The target is a bacterial polymerase nucleotidyl transferase domain-containing protein, possibly just one domain of it: MRRALAGNLRDRLFRHRDEVRRIVVEYHAADPRVFGSVARDEATESSDVDLLVDFTPEAGLLDEIGLRLALADLLHADVDVVASDTLRGDLRDRILREAVPV

The starting design, our initial lead, is a 92-residue minibinder: PKKISPKEFAEAVYEKYEEGRIPPKNREKFIDLLEKIVEEALEEGIISEEDFDFSKEDENFEEKRDKILLKLIKNWKKGKLKNFSKLKKVAQ

The predicted pose of the binder on its target:
């Protein structure tokens, strides 16, 4: 049901931009950017939202889990959260090149 | 059908989110603490016995497990669930 009523996932993400940014801060993160199929506007009904964030030193694993779950609840979609400082090499360059600020 | 127990819930959370992330030696500590947090949440009315009316065989198992987990985390951020601070230490 959730995905069948969603419409364009990219549009849904940006429609909730203010709430997404507020949740990101609530879970001790900053600078949310979307990458992957949503950023390229190629997302389907089953696509994940791939979100790149900067976690502050106060963040722990429970903040990462909580952020993922809270955004999935908001957006009615699976959300993958990637910490920007874990990216390396060619993958990092590609993701940063395509990433779109939320 | 069957109700998932607080222990089975805690094991499922560990298997999904913590396995491979924290040392295996901390598995029992994590499960025990999360079980206590679930029991605390039940006693305080944050979650209910009906929230546990599902089993690992349900096709919606992961969604239901994650709904409970999100409730716990949200309430911890509001200053509730005293044992959660101990869980944070084990999960780091």
């Amino acid at each position: 049901m959730r995905r069948a009523l969603a419409g364009n996932l990219r549009d849904r993400l940006f429609r909730h931009r203010d709430e997404v940014r507020r949740i990101v801060v609530e879970y001790h993160a900053a600078d949310p950017r979307v990458f992957g199929s949503v950023a390229r506007d190629e997302a389907t009904e089953s696509s994940d939202v791939d979100l790149l964030v900067d976690f502050t030193p106060e963040a722990g694993l429970l903040d990462e889990i909580g952020l993922r779950l809270a955004l999935a609840d908001l957006l009615h979609a699976d959300v993958d959260v990637v910490a920007s400082d874990t990216l390396r090499g060619d993958l990092r360059d590609r993701i940063l090149r395509e990433a779109v600020p939320v | 059908p069957k109700k998932i127990s607080p222990k089975e819930f805690a094991e499922a959370v560990y298997e999904k989110y913590e396995e491979g992330r924290i040392p295996p030696k901390n598995r029992e500590k994590f499960i025990d603490l999360l079980e206590k947090i679930v029991e605390e949440a039940l006693e305080e009315g944050i979650i209910s016995e009906e929230d546990f009316d599902f089993s690992k065989e349900d096709e919606n198992f992961e969604e239901k497990r994650d709904k409970i987990l999100l409730k716990l985390i949200k309430n911890w951020k509001k200053g509730k669930l005293k044992n959660f601070s101990k869980l944070k230490k084990v999960a780091q």

The target's site is mostly helical. It offers the nonpolar Leu61, Leu62, Ile65, Leu69 and Ala70, along with Gly66, Tyr27 and the charged Asp63, Glu64, Arg68 and Asp73. The binder meets it with helices 1, 3 and 4 and the loop after helix 1. Every structure and binding effect described here is computed, not measured.

## Candidate 1

Problem: Is the binder with Arg21 to Val and Leu70 to Ala an improvement over the current lead?

Solution: No, it is a predicted step backward. In the lead, the binder's loop residue Arg21 touches target Leu61 and forms a salt bridge with Glu64, while its Leu70, on helix 3, rests against target Leu69, Ala70 and Asp73. Shorter side chains could forfeit these contacts, but the candidate cannot be placed reliably.

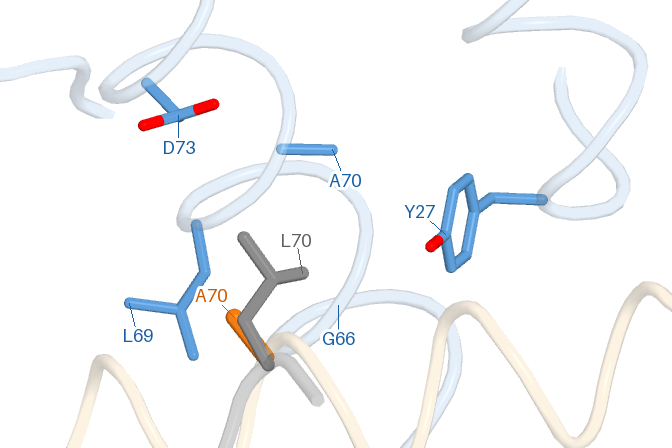
Leu70 to Ala near target Leu69, Ala70 and Asp73, with the old side chain gray, the new orange and target residues blue. Throughout, dashed lines are the polar contacts of just the one model drawn; some don't hold up in repeat predictions, and the text doesn't count them.

## Candidate 2

Problem: How should Glu15 to Lys with Arg65 to Ile rank against the current lead?

Solution: Level with it in predicted binding. Neither position, on helices 1 and 3, steadily touches the target before or after. A salt bridge appears between binder Lys88 and target Asp63 without evident benefit.

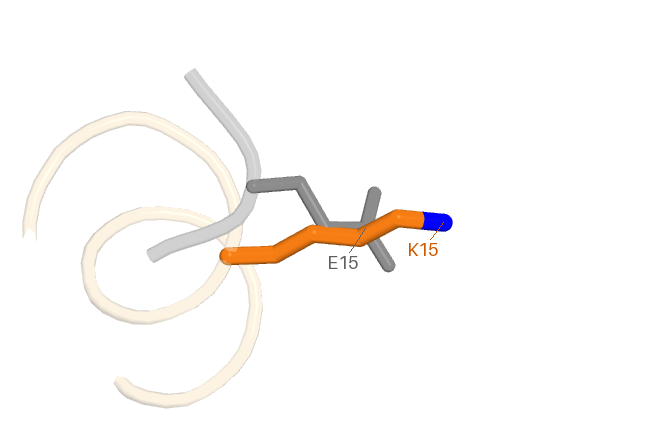
Glu15 to Lys, with no target residue close enough to draw.

## Candidate 3

Problem: Which way does predicted affinity move with Tyr17 to Phe and Leu69 to Val?

Solution: It stays about where it is. On helix 1, Phe17 keeps tyrosine's contact with target Ile65, and on helix 3 the smaller Val69 still reaches the target's own Leu69. Preserving this nonpolar packing appears sufficient.

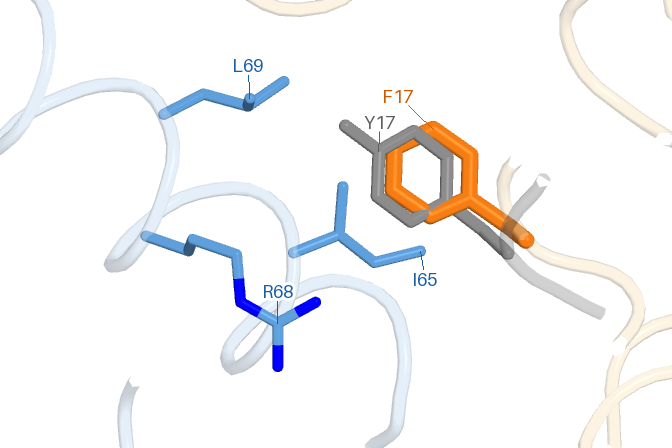
Tyr17 to Phe beside target Ile65, Arg68 and Leu69.

## Candidate 4

Problem: What is the net effect of Arg21 to Asn and Lys88 to Gly?

Solution: Essentially none is predicted. Position 21 gives up target Leu61 and Glu64, and position 88, on helix 4, leaves target Leu62. Binder Trp76 now meets Leu62 and may compensate, or the lost contacts may be worth little.

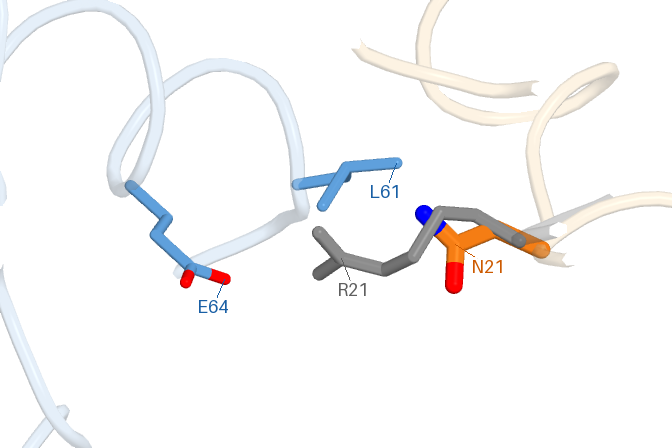
Arg21 to Asn near target Leu61 and Glu64.

## Candidate 5

Problem: Would you expect Tyr17 to Met with Leu70 to Ile to push affinity up or down?

Solution: Down, by prediction. The original residues cover target Ile65 and the patch around Leu69, but the new contacts are uncertain. Both replacements are hydrophobic, which suggests that shape matters too.

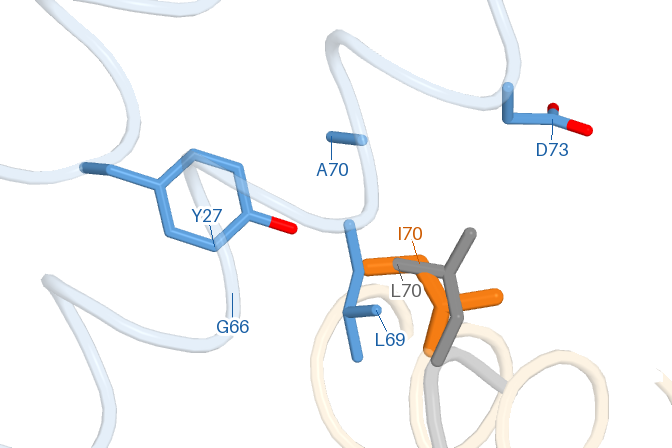
Leu70 to Ile near target Leu69, Ala70 and Asp73.

## Candidate 6

Problem: Do Tyr17 to Phe, Leu70 to Met, Ile73 to Tyr and Lys77 to Asn improve on the current lead?

Solution: No, they are a large predicted step backward, with no dependable bound arrangement. On the lead's helix 3, Ile73 lies against target Gly66, while Lys77 touches target Tyr27 and pairs with Asp63. Glycine lets a helix approach closely, so a bulky tyrosine may not fit, though no single mutation can be blamed.

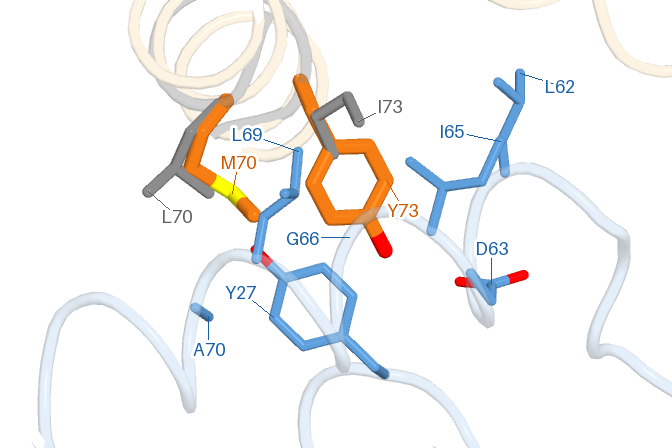
Leu70 to Met and Ile73 to Tyr, laid onto the earlier design's pose, near target Tyr27, Gly66 and Leu69.

## Candidate 7

Problem: Where does Arg21 to Lys with Phe84 to Tyr rank?

Solution: Below the current lead in predicted binding. Lys21 keeps the salt bridge to target Glu64 but loses Leu61. On helix 4, Tyr84 meets target Leu62 as phenylalanine does, yet its hydroxyl may be unwelcome in nonpolar surroundings. New contacts elsewhere do not offset the loss.

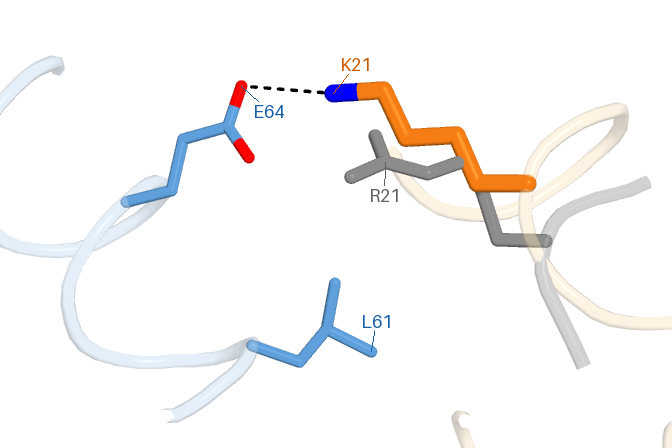
Arg21 to Lys beside target Leu61 and Glu64.

## Candidate 8

Problem: Which direction does computed affinity take with Arg21 to Lys and Leu70 to Lys?

Solution: Downward. A charge replaces the leucine covering target Leu69 and Ala70, and shielding a charge from water is costly. That explanation is tentative, since the candidate's position on the target is unresolved.

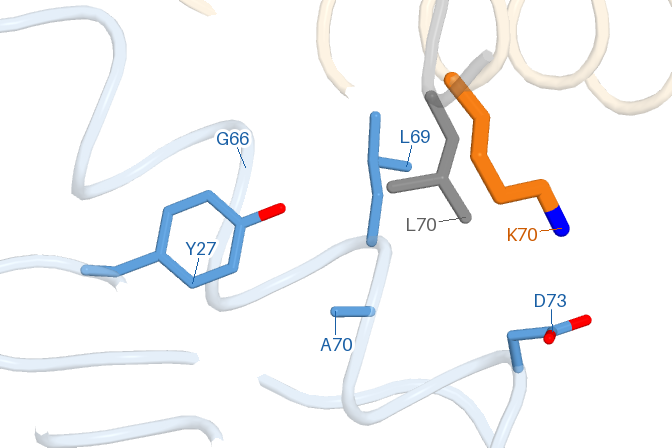
Leu70 to Lys near target Leu69, Ala70 and Asp73.

## Candidate 9

Problem: What is the net effect on binding of Leu33 to Lys and Leu70 to Phe?

Solution: A predicted net loss. Like leucine, Phe70 touches target Leu69, Ala70 and Asp73, and position 33 stays off the interface, so contacts do not explain it. The ring may fit less well, or Lys33 may unsettle the binder's helix 2.

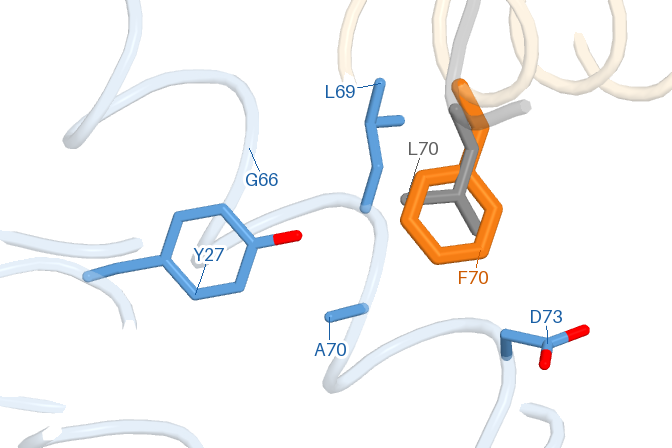
Leu70 to Phe against target Leu69, Ala70 and Asp73.

## Candidate 10

Problem: In your view, do Pro1 to Ser and Ser85 to Asp push affinity up or down?

Solution: Up, by prediction, and this candidate becomes the current lead. Neither the chain's first residue nor position 85, on helix 4, steadily contacts the target before or after. Binder Arg21 no longer sits close to target Arg68, which may ease repulsion, but the link to these mutations is unclear.

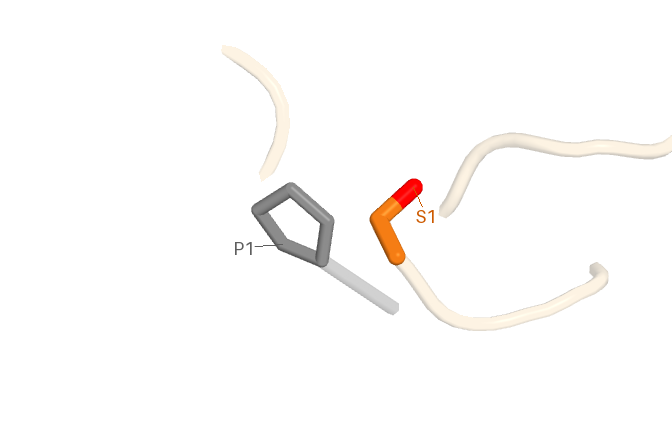
Pro1 to Ser, with no target residue near enough to show.

## Candidate 11

Problem: Is Arg21 to Lys with Lys77 to Phe an improvement?

Solution: No, predicted binding falls sharply. Lys21 only grazes target Leu61 and loses Glu64. Phe77 lies against target Glu26 and Tyr27, but cannot supply lysine's salt bridge to Asp63 or the hydrogen bond it makes to His28 in this lead. Losing these polar links together may be responsible.

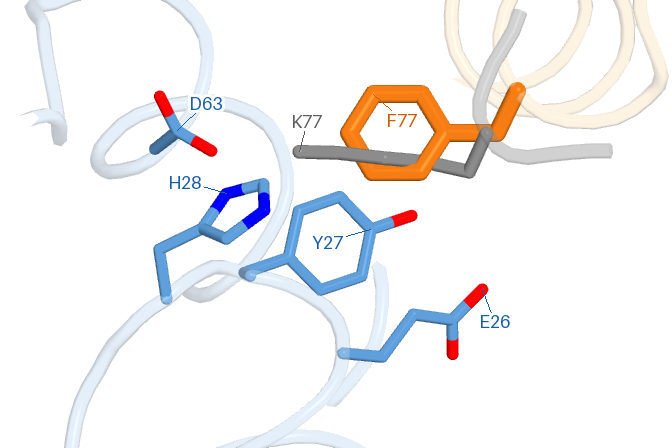
Lys77 to Phe among target Glu26, Tyr27, His28 and Asp63.

## Candidate 12

Problem: How do Lys74 to Ile and Lys88 to Ile together rank against the current lead?

Solution: Far below it in predicted binding, and without a trustworthy placement. In the lead, Lys74 on helix 3 brushes target Tyr27 and Asp73, and Lys88 hydrogen-bonds to the backbone of target Glu58. Isoleucine's branched, nonpolar side chain cannot donate such a bond and may suit these edges poorly.

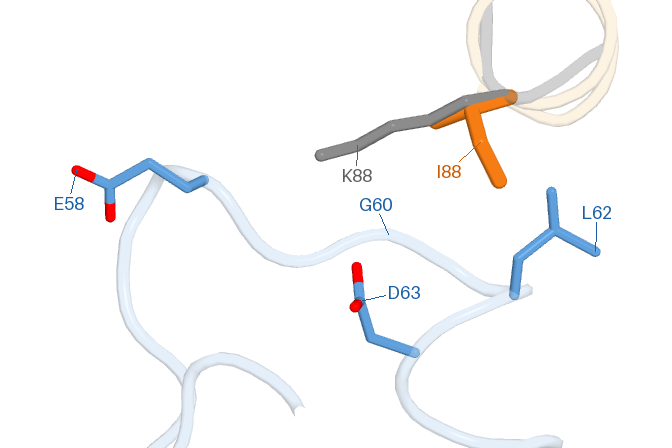
Lys88 to Ile, laid onto the earlier design's pose, near target Glu58, Leu62 and Asp63.

## Candidate 13

Problem: Which way does predicted affinity move with Ala12 to Ser and Glu44 to Lys?

Solution: Strongly upward, and both mutations join the current lead. Neither position, on helices 1 and 2, holds a target contact in either design. Elsewhere, binder Glu19 pairs with target Arg68, and binder Ile22 and Ile73 reach target Leu61 and Ile65 respectively, while binder Glu18 eases off Leu61. An indirect change in how the binder sits is plausible.

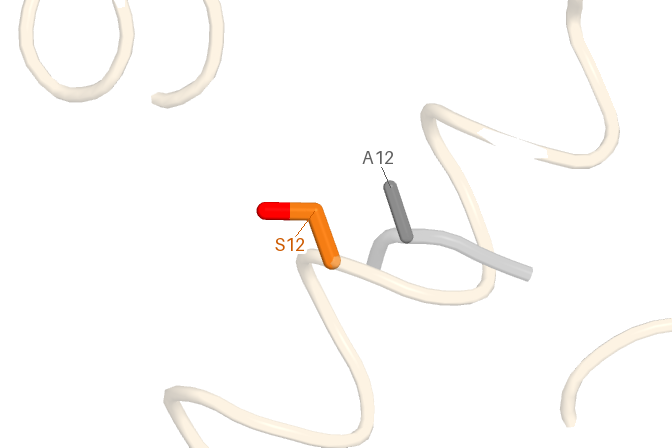
Ala12 to Ser, with no target residue within drawing range.

## Candidate 14

Problem: What is the net effect of Tyr17 to Phe, Glu18 to Tyr, Lys77 to Ile and Leu87 to Ile?

Solution: A large predicted loss. Phe17 adds target Leu69 to its neighbours, Tyr18 covers target Leu61 and Ile65, and Ile87 retains target Leu62. However, Ile77 keeps target Tyr27 without the Asp63 salt bridge, binder Glu19 loses target Arg68, and binder Ile22 and Ala91 leave target Leu61. The added packing apparently cannot repay these losses.

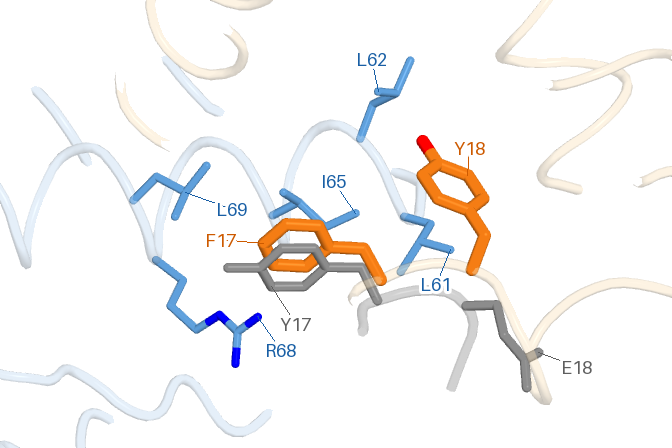
Tyr17 to Phe and Glu18 to Tyr by target Leu61, Ile65, Arg68 and Leu69.

## Candidate 15

Problem: Would you say Glu18 to Ile, Pro23 to Lys, Asp32 to Asn and Phe84 to Met push affinity up or down?

Solution: Up, as computed, and all four are carried forward. On helix 1, Ile18 settles against target Leu61, which glutamate only skims. Met84 has less contact with target Leu62 than phenylalanine, and positions 23 and 32 remain off the interface. The hydrophobic match at 18 is an attractive explanation, but it is not tested alone.

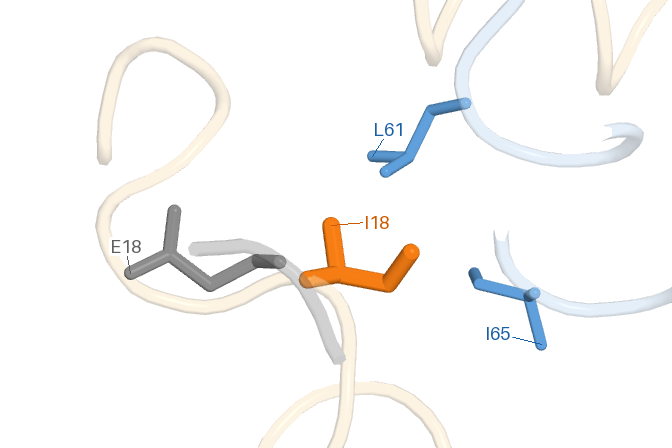
Glu18 to Ile beside target Leu61 and Ile65.

## Candidate 16

Problem: Do Arg21 to Lys and Lys23 to Ser improve on the current lead?

Solution: No, predicted binding is on par. Lys21 keeps target Leu61 but drops the Glu64 salt bridge, while loop position 23 still has no steady partner. Again, that bridge looks dispensable.

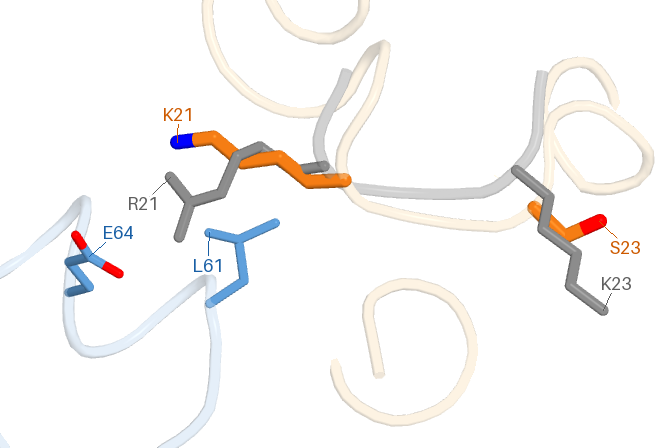
Arg21 to Lys and Lys23 to Ser, with target Leu61 and Glu64.

## Candidate 17

Problem: How should Tyr17 to Leu with Leu70 to Lys be ranked?

Solution: Below the current lead in modelled binding. Leu17 maintains contact with target Ile65. Lys70 keeps target Leu69 and gains a salt bridge to Asp73, but loses Ala70. The charge pair may be a poor trade for snug packing, though removing the ring at 17 could also contribute.

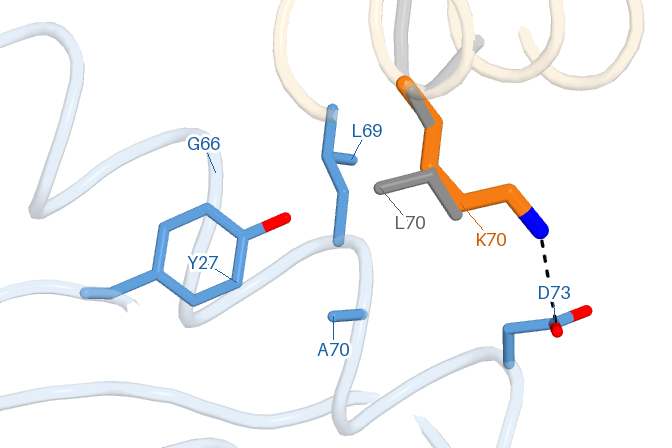
Leu70 to Lys among target Leu69, Ala70 and Asp73.

## Candidate 18

Problem: Which direction does expected affinity take with Arg21 to Lys and Met84 to Tyr?

Solution: Downward. Lys21 retains target Leu61 and loses Glu64, as it does harmlessly in candidate 16, so suspicion falls on Tyr84. Like methionine, it hardly reaches target Leu62, leaving the cost unexplained by contacts.

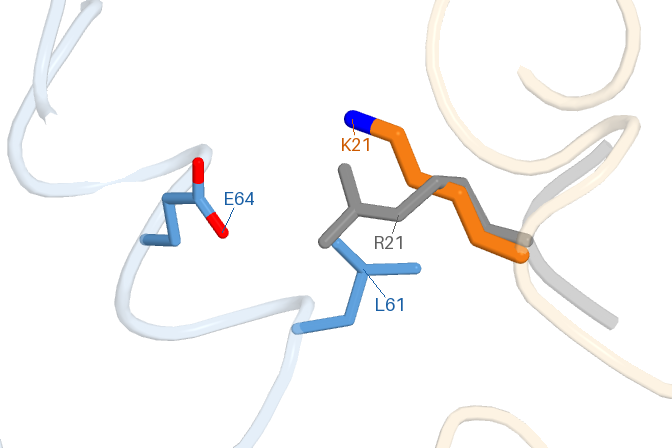
Arg21 to Lys near target Leu61 and Glu64.

## Candidate 19

Problem: What is the net effect of Leu69 to Met and Lys77 to Leu?

Solution: No net effect is predicted, and the current lead stands. Met69 still meets target Leu69, and Leu77 keeps target Tyr27 while surrendering the Asp63 salt bridge. Binder Tyr17 and Ile73 gain target Arg68 and Ile65 respectively, so packing may make up for the missing charge pair.

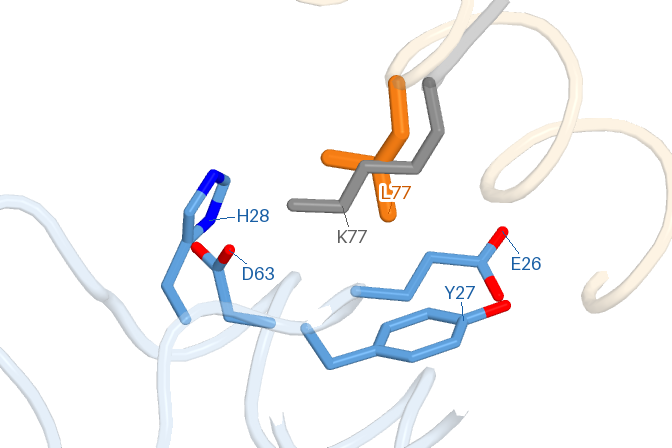
Lys77 to Leu near target Glu26, Tyr27, His28 and Asp63.

## What the target asks of a binder

The best design is candidate 15, which inherits the mutations of candidates 10 and 13 and is predicted to bind far better than the start: SKKISPKEFAESVYEKYIEGRIKPKNREKFINLLEKIVEEALEKGIISEEDFDFSKEDENFEEKRDKILLKLIKNWKKGKLKNMDKLKKVAQ

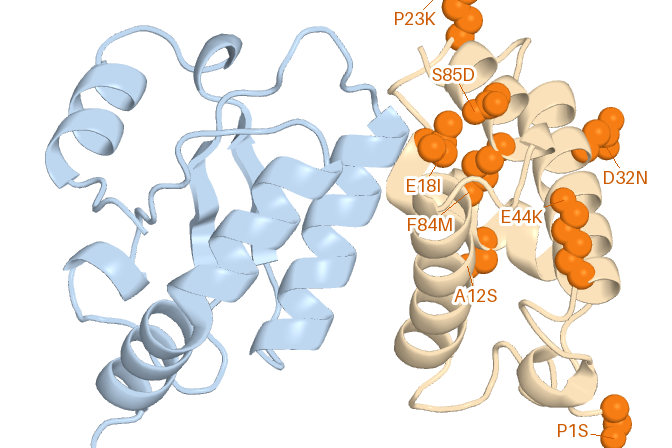
The final complex, with the target pale blue, the binder pale orange and side chains that differ from the start as orange spheres.

The predictions favor nonpolar cover along the target's helix. In the confidently modelled final interface, binder Ile18 and Arg21 cover target Leu61, binder Trp76 and Leu87 cover Leu62, and binder Tyr17 meets Ile65. On helix 3, Ile73 faces target Gly66 and Tyr27, while binder Asp66, Leu69 and Leu70 gather around target Leu69. Binder Arg21, Lys77 and Lys88 add polar links to target Glu64, Asp63 and the Glu58 backbone respectively.

Within the binder, the predictions most consistently favor leucine at 70: every candidate replacing it fares worse, although each carries other mutations. They support an aromatic ring at 17 and isoleucine at 18 and 73, and tolerate several side chains at 21 and 69. Lysine or leucine serves at 77, whereas asparagine, phenylalanine and isoleucine there accompany large losses. Tyrosine at 84 and paired isoleucines at 74 and 88 are also disfavored. Finally, positions away from the interface deserve attention, since the largest predicted gain comes from mutations with no steady target contact.